Side-chain changes in a minibinder against a SWIM-type domain-containing protein

The site on this SWIM-type domain-containing protein from Pentapetalae posed a problem of mixed chemistry. Hydrophobic side chains from its helices, strands and loops lay among polar groups, and a binder had to cover the former without stranding the latter away from water. An 86-residue helical minibinder was changed one residue at a time, and each candidate was compared with the best design up to that point, termed the parent sequence. All structures and binding effects were computed, and none was measured experimentally.

Target sequence: MESLPSSSSNHHNHHHHRYRRLTPTQPLADRIFRALSHHLLLLHRRDTTFYVLGATCNVYTVTISTTPSCSCPDRTTPCKHILFVLIRVLGVSIDDTCLYRRRLRPRHLQRLLNLPISTEVLATSEVREMFHQLFSQQPKRSSPVIIKVSL

Starting binder sequence: MNKEEFDKEFAELMKEYDELAKNPDPKKIKKYEKLKKRIQEVAKRFKEDEDAKKDPLVFMEANFLLQMLLYMVEQNIEKLKKKAKQ

Structure prediction before any mutation:
Amino acid sequence: MESLPSSSSNHHNHHHHRYRRLTPTQPLADRIFRALSHHLLLLHRRDTTFYVLGATCNVYTVTISTTPSCSCPDRTTPCKHILFVLIRVLGVSIDDTCLYRRRLRPRHLQRLLNLPISTEVLATSEVREMFHQLFSQQPKRSSPVIIKVSL
Amino acid sequence: MNKEEFDKEFAELMKEYDELAKNPDPKKIKKYEKLKKRIQEVAKRFKEDEDAKKDPLVFMEANFLLQMLLYMVEQNIEKLKKKAKQ
């Protein structure tokens, strides 16, 4: 029985893209797919914090620091909202290994945050103006301001 | 209701909100309550529109606008009720 594998040669694997070394775990790959395919919009950016509108009309607060975080209830990191900001807003390639790491390198982070953001996923000006109006009325609560919204 | 109808309806809701919010007055609480119900009615009509759902981003943004306005209306009602208790 061979329970200690697995440092052996892998000649037969060369037919595939070298995805295993650059490929995320299955749960991370699923989150990247959801970040690219789900309907998410950027409402506002304030320094390193990004406010993201989700399909269920919840607003998520994403902070892009060396340890990115999100206000969503998903306990795994990076969640789809963090990945959305990195990929769709900040322009990180889906092949970039920083998507697979727990921490962003400080110099990489600095470069990402100093580049212009993509406007492709920006909410319309009407929506952004409405959000800004509400956001400015709640300085003590900088988290999602629509905590009581129920239609 | 289609998007063009929504835009018109929402503009009217915002206009009424803006007028009510200019001068806080507890006597306006009933008008805010009526506005709240109109917002909810518009949201229901838009949610039932199958053509609106064909453009998910338009649908998402419209619902968000209504949610934001509803929240602002509810906040004003709460503020005015506290003022009326003094």

Candidate 1. Leu65Tyr replaced a leucine in the binder's fourth helix that lay against Glu126, Val127 and Met130 of a target helix. With this change, the binder was predicted to hold the target far less firmly. No reliable binding arrangement emerged, possibly because the broad, rigid ring could not fit where leucine had. Leu65 was retained.

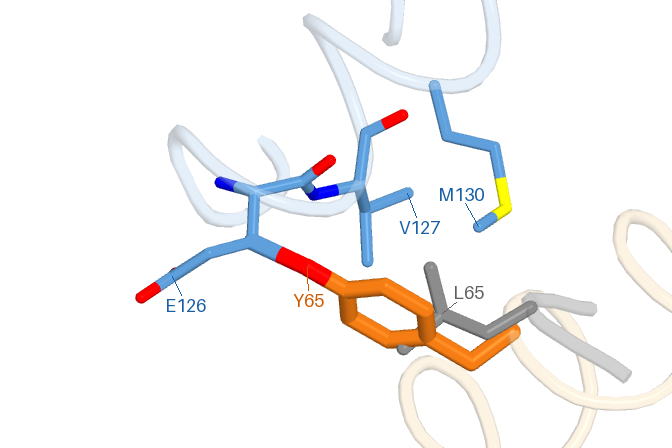
Leu65Tyr beside Glu126, Val127 and Met130, with the old side chain in gray, the new one in orange and target residues in blue. These views use one predicted model apiece and draw its polar contacts as dashes; the text goes by what most predictions agree on, which may be fewer bonds.

Candidate 2. Glu78Tyr altered a residue farther along the same helix that had no consistent contact with the target. Taken on its own, the change appeared roughly binding-neutral in the predictions. The tyrosine also found no steady partner, and binder Tyr71 lost its hydrogen bond to target Gln138. Position 78 probably lay outside the interface, and the glutamate stayed.

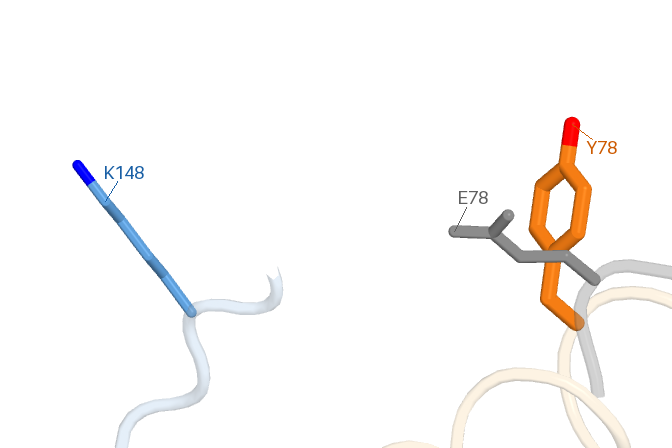
Glu78Tyr, shown with target Lys148.

Candidate 3. Tyr71Leu removed a ring that touched target Leu134 and Val149 and hydrogen-bonded to Gln138. Afterward, the modelled binder held on about as tightly as the parent sequence did. Leucine reached only Leu134, and binder Met72 lost contact with target Gln133, suggesting that the missing interactions contributed little. The change was not adopted.

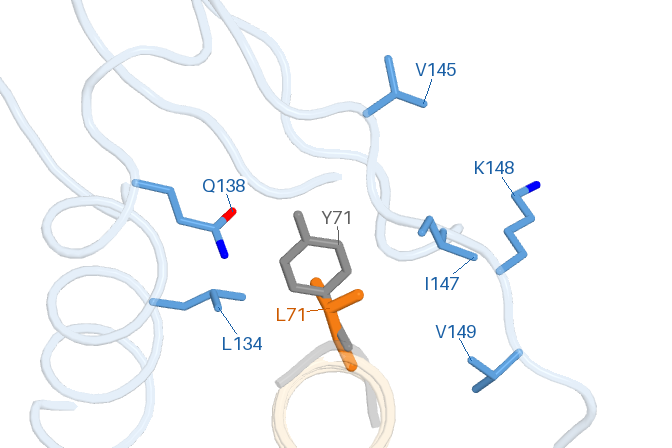
Tyr71Leu near target Leu134, Gln138 and Val149.

Candidate 4. Met60Gln changed a fourth-helix residue nestled among target His39, Leu40, Leu41, Leu53, Gly54 and Ala55. This lowered the predicted affinity. Glutamine hydrogen-bonded to the backbone of His39, Leu53 and Gly54, but its close packing was limited to His39 and Leu53. Binder Glu61 and Met72 also lost touch with target Ala123 and Gln133, respectively. The new bonds apparently did not repay the lost hydrophobic packing and the cost of taking an amide out of water. Met60 was kept.

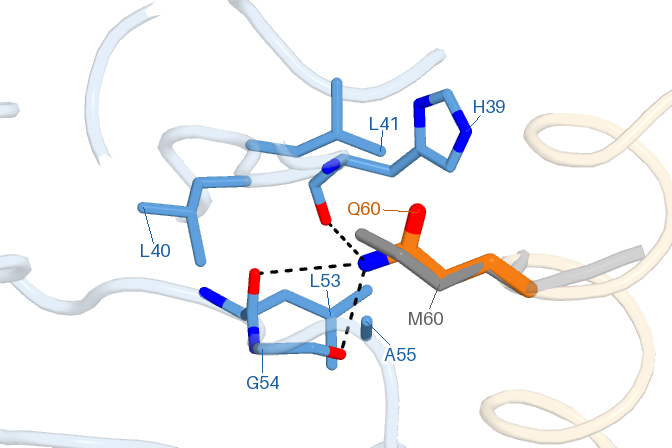
Met60Gln among target His39, Leu40, Leu41, Leu53, Gly54 and Ala55.

Candidate 5. Glu61Gln neutralized a fourth-helix residue that touched target Leu41, Ala123, Thr124 and Val127 and hydrogen-bonded to both the backbone and the side chain of Thr124. With glutamine, the binder was predicted to hold the target more firmly. The backbone bond and the contacts with Leu41, Ala123 and Val127 survived, whereas the side-chain bond was lost, as was that between binder Tyr71 and target Gln138. A neutral amide was probably cheaper than a carboxylate to bury among these nonpolar groups. This candidate became the parent sequence.

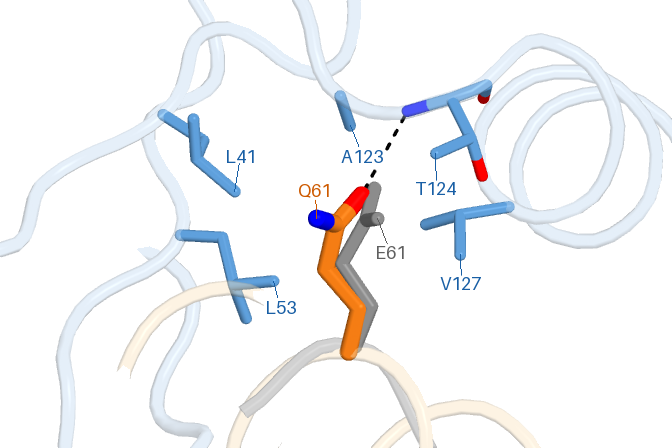
Glu61Gln with target Leu41, Ala123, Thr124 and Val127.

Candidate 6. Leu57Glu placed an acid early in the fourth helix, where leucine had rested on target His39 and Leu41. On its own, the change appeared to disfavor modelled binding. Glutamate kept the His39 contact but not that with Leu41, consistent with a charged group being a poor cover for a hydrophobic strand residue. It was discarded.

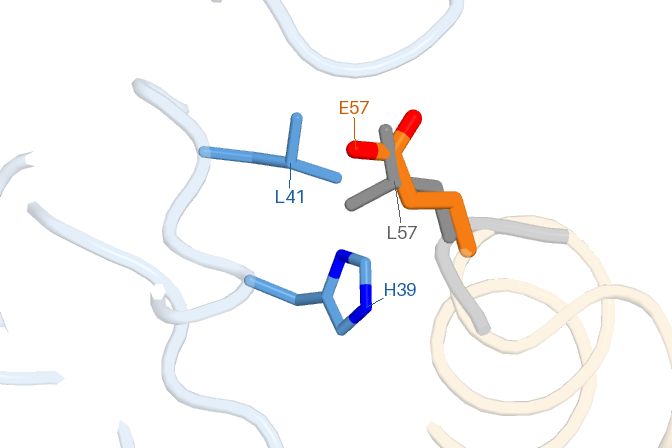
Leu57Glu beside target His39 and Leu41.

Candidate 7. Gln61Leu removed the amide that bonded to the backbone of target Thr124 while lying against Leu41, Ala123 and Val127. The resulting binder was predicted to hold on far more loosely than the parent sequence did. No dependable complex was obtained. Both glutamate and glutamine had supplied the backbone hydrogen bond, so leucine's inability to form it was a plausible cause, as was its different shape. Gln61 remained.

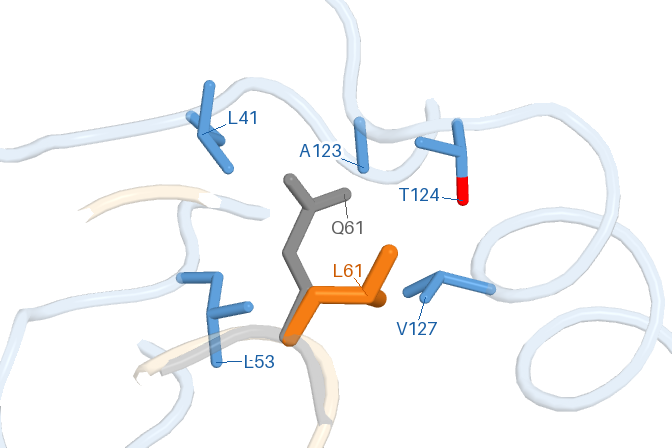
Gln61Leu near target Leu41, Ala123, Thr124 and Val127, with the variant overlaid on the earlier design.

Candidate 8. Ala43Ile enlarged a residue of the binder's second helix that had no steady target contact in the parent sequence. The change reduced the computed affinity. Isoleucine made no lasting contact either, although binder Asn63 came to touch target Cys57. The contacts did not explain the result, and the alanine was kept.

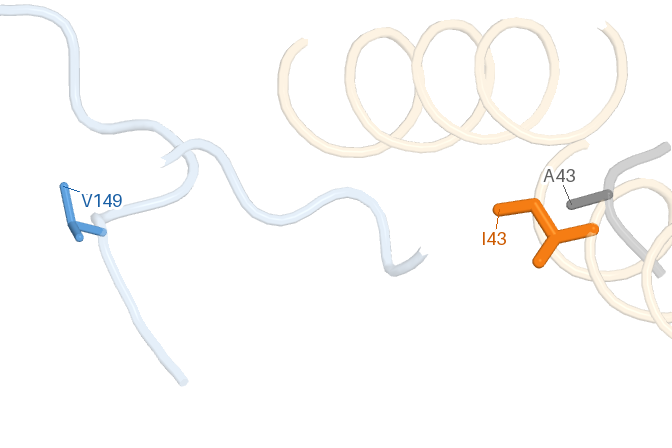
Ala43Ile, shown with target Val149.

Candidate 9. Leu65Met substituted an unbranched side chain for the leucine facing target Glu126, Val127 and Met130. With methionine, the modelled binder held the target more firmly. It touched the same residues, while Met14 in the binder's first helix lost contact with target Met130. Since no partner was gained, the likely advantage was a flexible chain that followed the helix surface better than leucine or tyrosine could. The change joined Gln61 in the parent sequence.

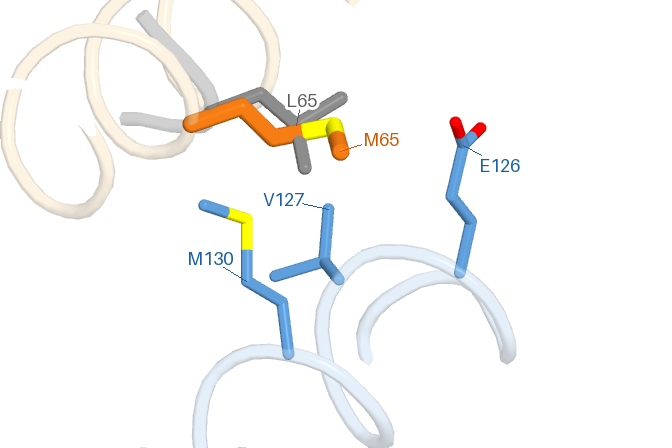
Leu65Met against target Glu126, Val127 and Met130.

Candidate 10. Leu57Glu was introduced into the updated parent sequence, in which the leucine still contacted target His39 and Leu41. The change again appeared unfavorable for predicted binding. This time the binder docked differently, with the glutamate only grazing target Gln138. Both results suggested that a nonpolar contact with Leu41 helped to seat this end of the helix, and Leu57 was retained.

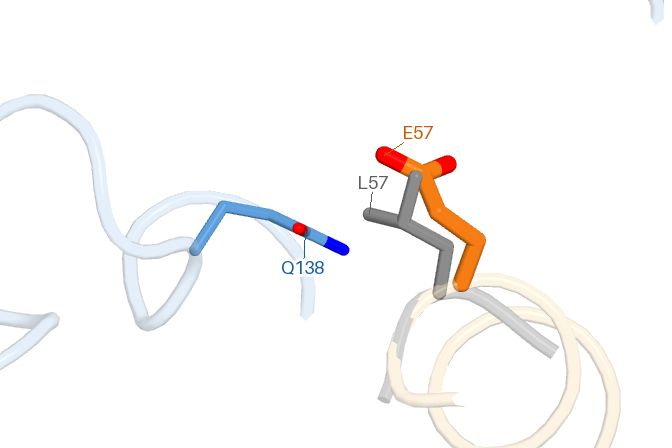
Leu57Glu near target Gln138, with the old and new binders superimposed.

Candidate 11. Leu70Pro replaced a fourth-helix residue that met Val149 and Leu151 at the target's C-terminal end. After the change, the binder was expected to hold on far more loosely than the parent sequence did. Its placement shifted, and proline had no consistent target partner. Lacking a backbone amide hydrogen, proline probably disturbed the main binding helix as well as removing a hydrophobic contact. It was not carried forward.

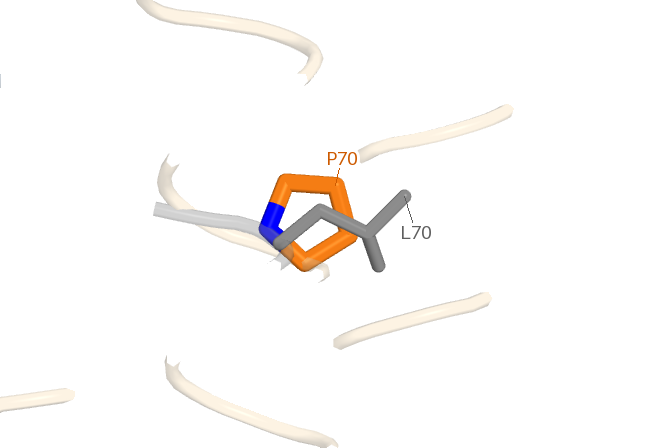
Leu70Pro, with the old and new binders superimposed and no target residue close enough to be drawn.

Candidate 12. Pro56Tyr changed a residue near the start of the fourth helix that touched target His39. It left the predicted affinity essentially unchanged. Tyrosine maintained that contact, reached target Ala55 and hydrogen-bonded to its backbone. At the rim of the site, such a bond may merely have replaced one to water. Pro56 stayed.

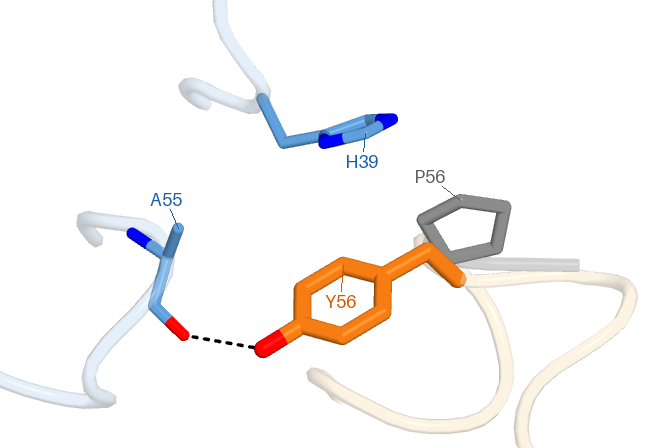
Pro56Tyr beside target His39 and Ala55.

Candidate 13. Tyr71Phe deleted the hydroxyl from a residue that, in this parent sequence, touched only target Leu134. With phenylalanine, the binder was predicted to hold the target about as firmly. The ring contacted Ile147 and Val149 in addition to Leu134. Together with the leucine result, this implied that the position accepted various large hydrophobic groups and did not need the hydroxyl. The tyrosine was left in place.

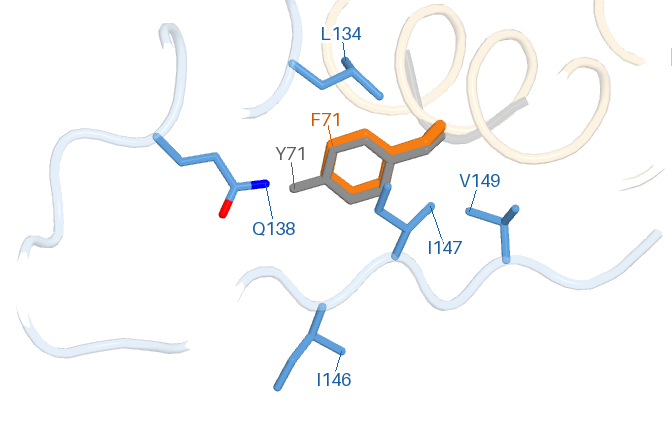
Tyr71Phe near target Leu134, Gln138, Ile147 and Val149.

Candidate 14. Met65Arg put a positive charge where methionine had lain along target Glu126, Val127 and Met130. Taken alone, it appeared strongly to disfavor computed binding. Rather than pairing with Glu126, the binder adopted another orientation, in which arginine touched target Cys57 and Asn58 and hydrogen-bonded to Asn58 and the Thr56 backbone. The original patch seemed to suit a slender, uncharged side chain, and Met65 was kept.

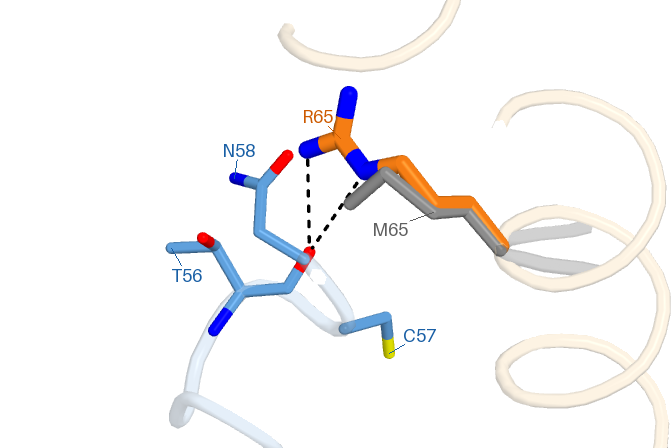
Met65Arg near target Thr56, Cys57 and Asn58, with the old and new binders superimposed.

Candidate 15. Met60Tyr introduced a ring at the position bordered by target His39, Leu41, Leu53, Gly54 and Ala55. The modelled binder then held on far more loosely than the parent sequence did. Tyrosine retained all these neighbors and added a hydrogen bond to the His39 backbone, so the contacts alone did not account for the loss. Crowding by the rigid ring was one possibility. The change was dropped.

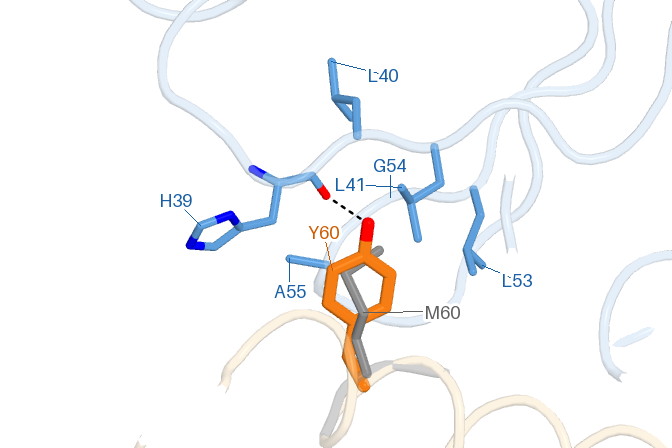
Met60Tyr among target His39, Leu41, Leu53, Gly54 and Ala55.

Candidate 16. Met60Ala shortened the same methionine, which spanned target His39, Leu41 and Leu53 through Ala55. This greatly lowered the predicted affinity. Alanine reached only Ala55. Binder Phe64 and Met68 lost contact with target Cys57 and Phe131, respectively, although binder Asn63 now touched Cys57. The recess was probably left underfilled, and the glutamine, tyrosine and alanine results together pointed to a need for both nonpolar character and the proper size. Met60 remained.

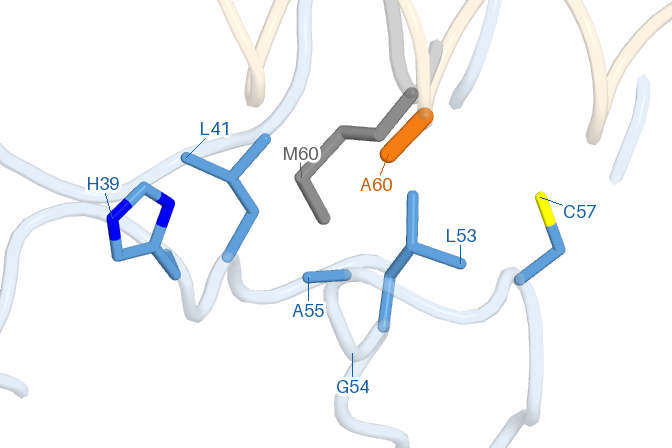
Met60Ala with target His39, Leu41, Leu53, Gly54, Ala55 and Cys57.

Candidate 17. Gln67Ile replaced a polar fourth-helix residue lying against target Val149 and Leu151. With isoleucine, the binder was predicted to hold the target more firmly. It preserved both contacts and also reached target Cys57. The glutamine had shown no hydrogen bond to the target, so a hydrocarbon probably matched these nonpolar neighbors better at little cost. The change was adopted.

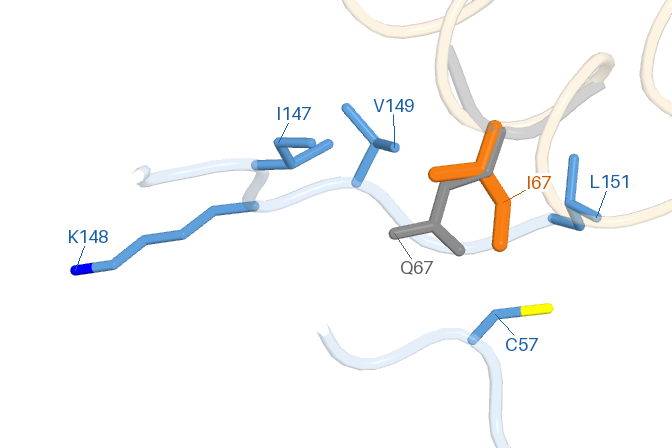
Gln67Ile among target Cys57, Val149 and Leu151.

The best design overall was candidate 17, which combined Glu61Gln, Leu65Met and Gln67Ile. Its interface was modelled with confidence, and its predicted binding was far better than that of the starting binder.

Final binder sequence: MNKEEFDKEFAELMKEYDELAKNPDPKKIKKYEKLKKRIQEVAKRFKEDEDAKKDPLVFMQANFMLIMLLYMVEQNIEKLKKKAKQ

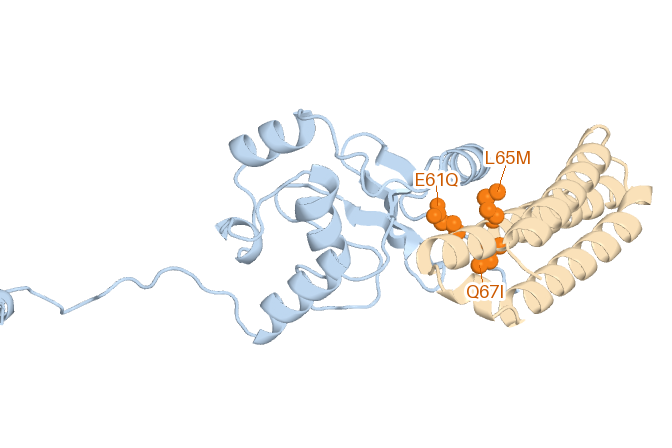
The whole final complex, with the target in pale blue, the binder in pale orange and the side chains that differ from the start as orange spheres.

For this target, the predictions favored an unbroken helix presenting a largely hydrophobic face. Binder Leu57 covered target His39 and Leu41, and flexible methionines suited both position 60, beside target Leu41 and Leu53, and position 65, against target Val127 and Met130. Binder Ile67 and Leu70 covered target Val149 and Leu151. Binder Phe64 and Met68 lay centrally, near target Phe131, but were never varied. The favored polar exception was position 61, where a neutral amide bonded to the backbone of target Thr124. Changes at binder positions 56, 71 and 78 made little predicted difference. The predictions argued against the charged residues tried at 57, 61 and 65, tyrosine at 60 or 65, glutamine or alanine at 60, leucine at 61, isoleucine at 43 and proline at 70.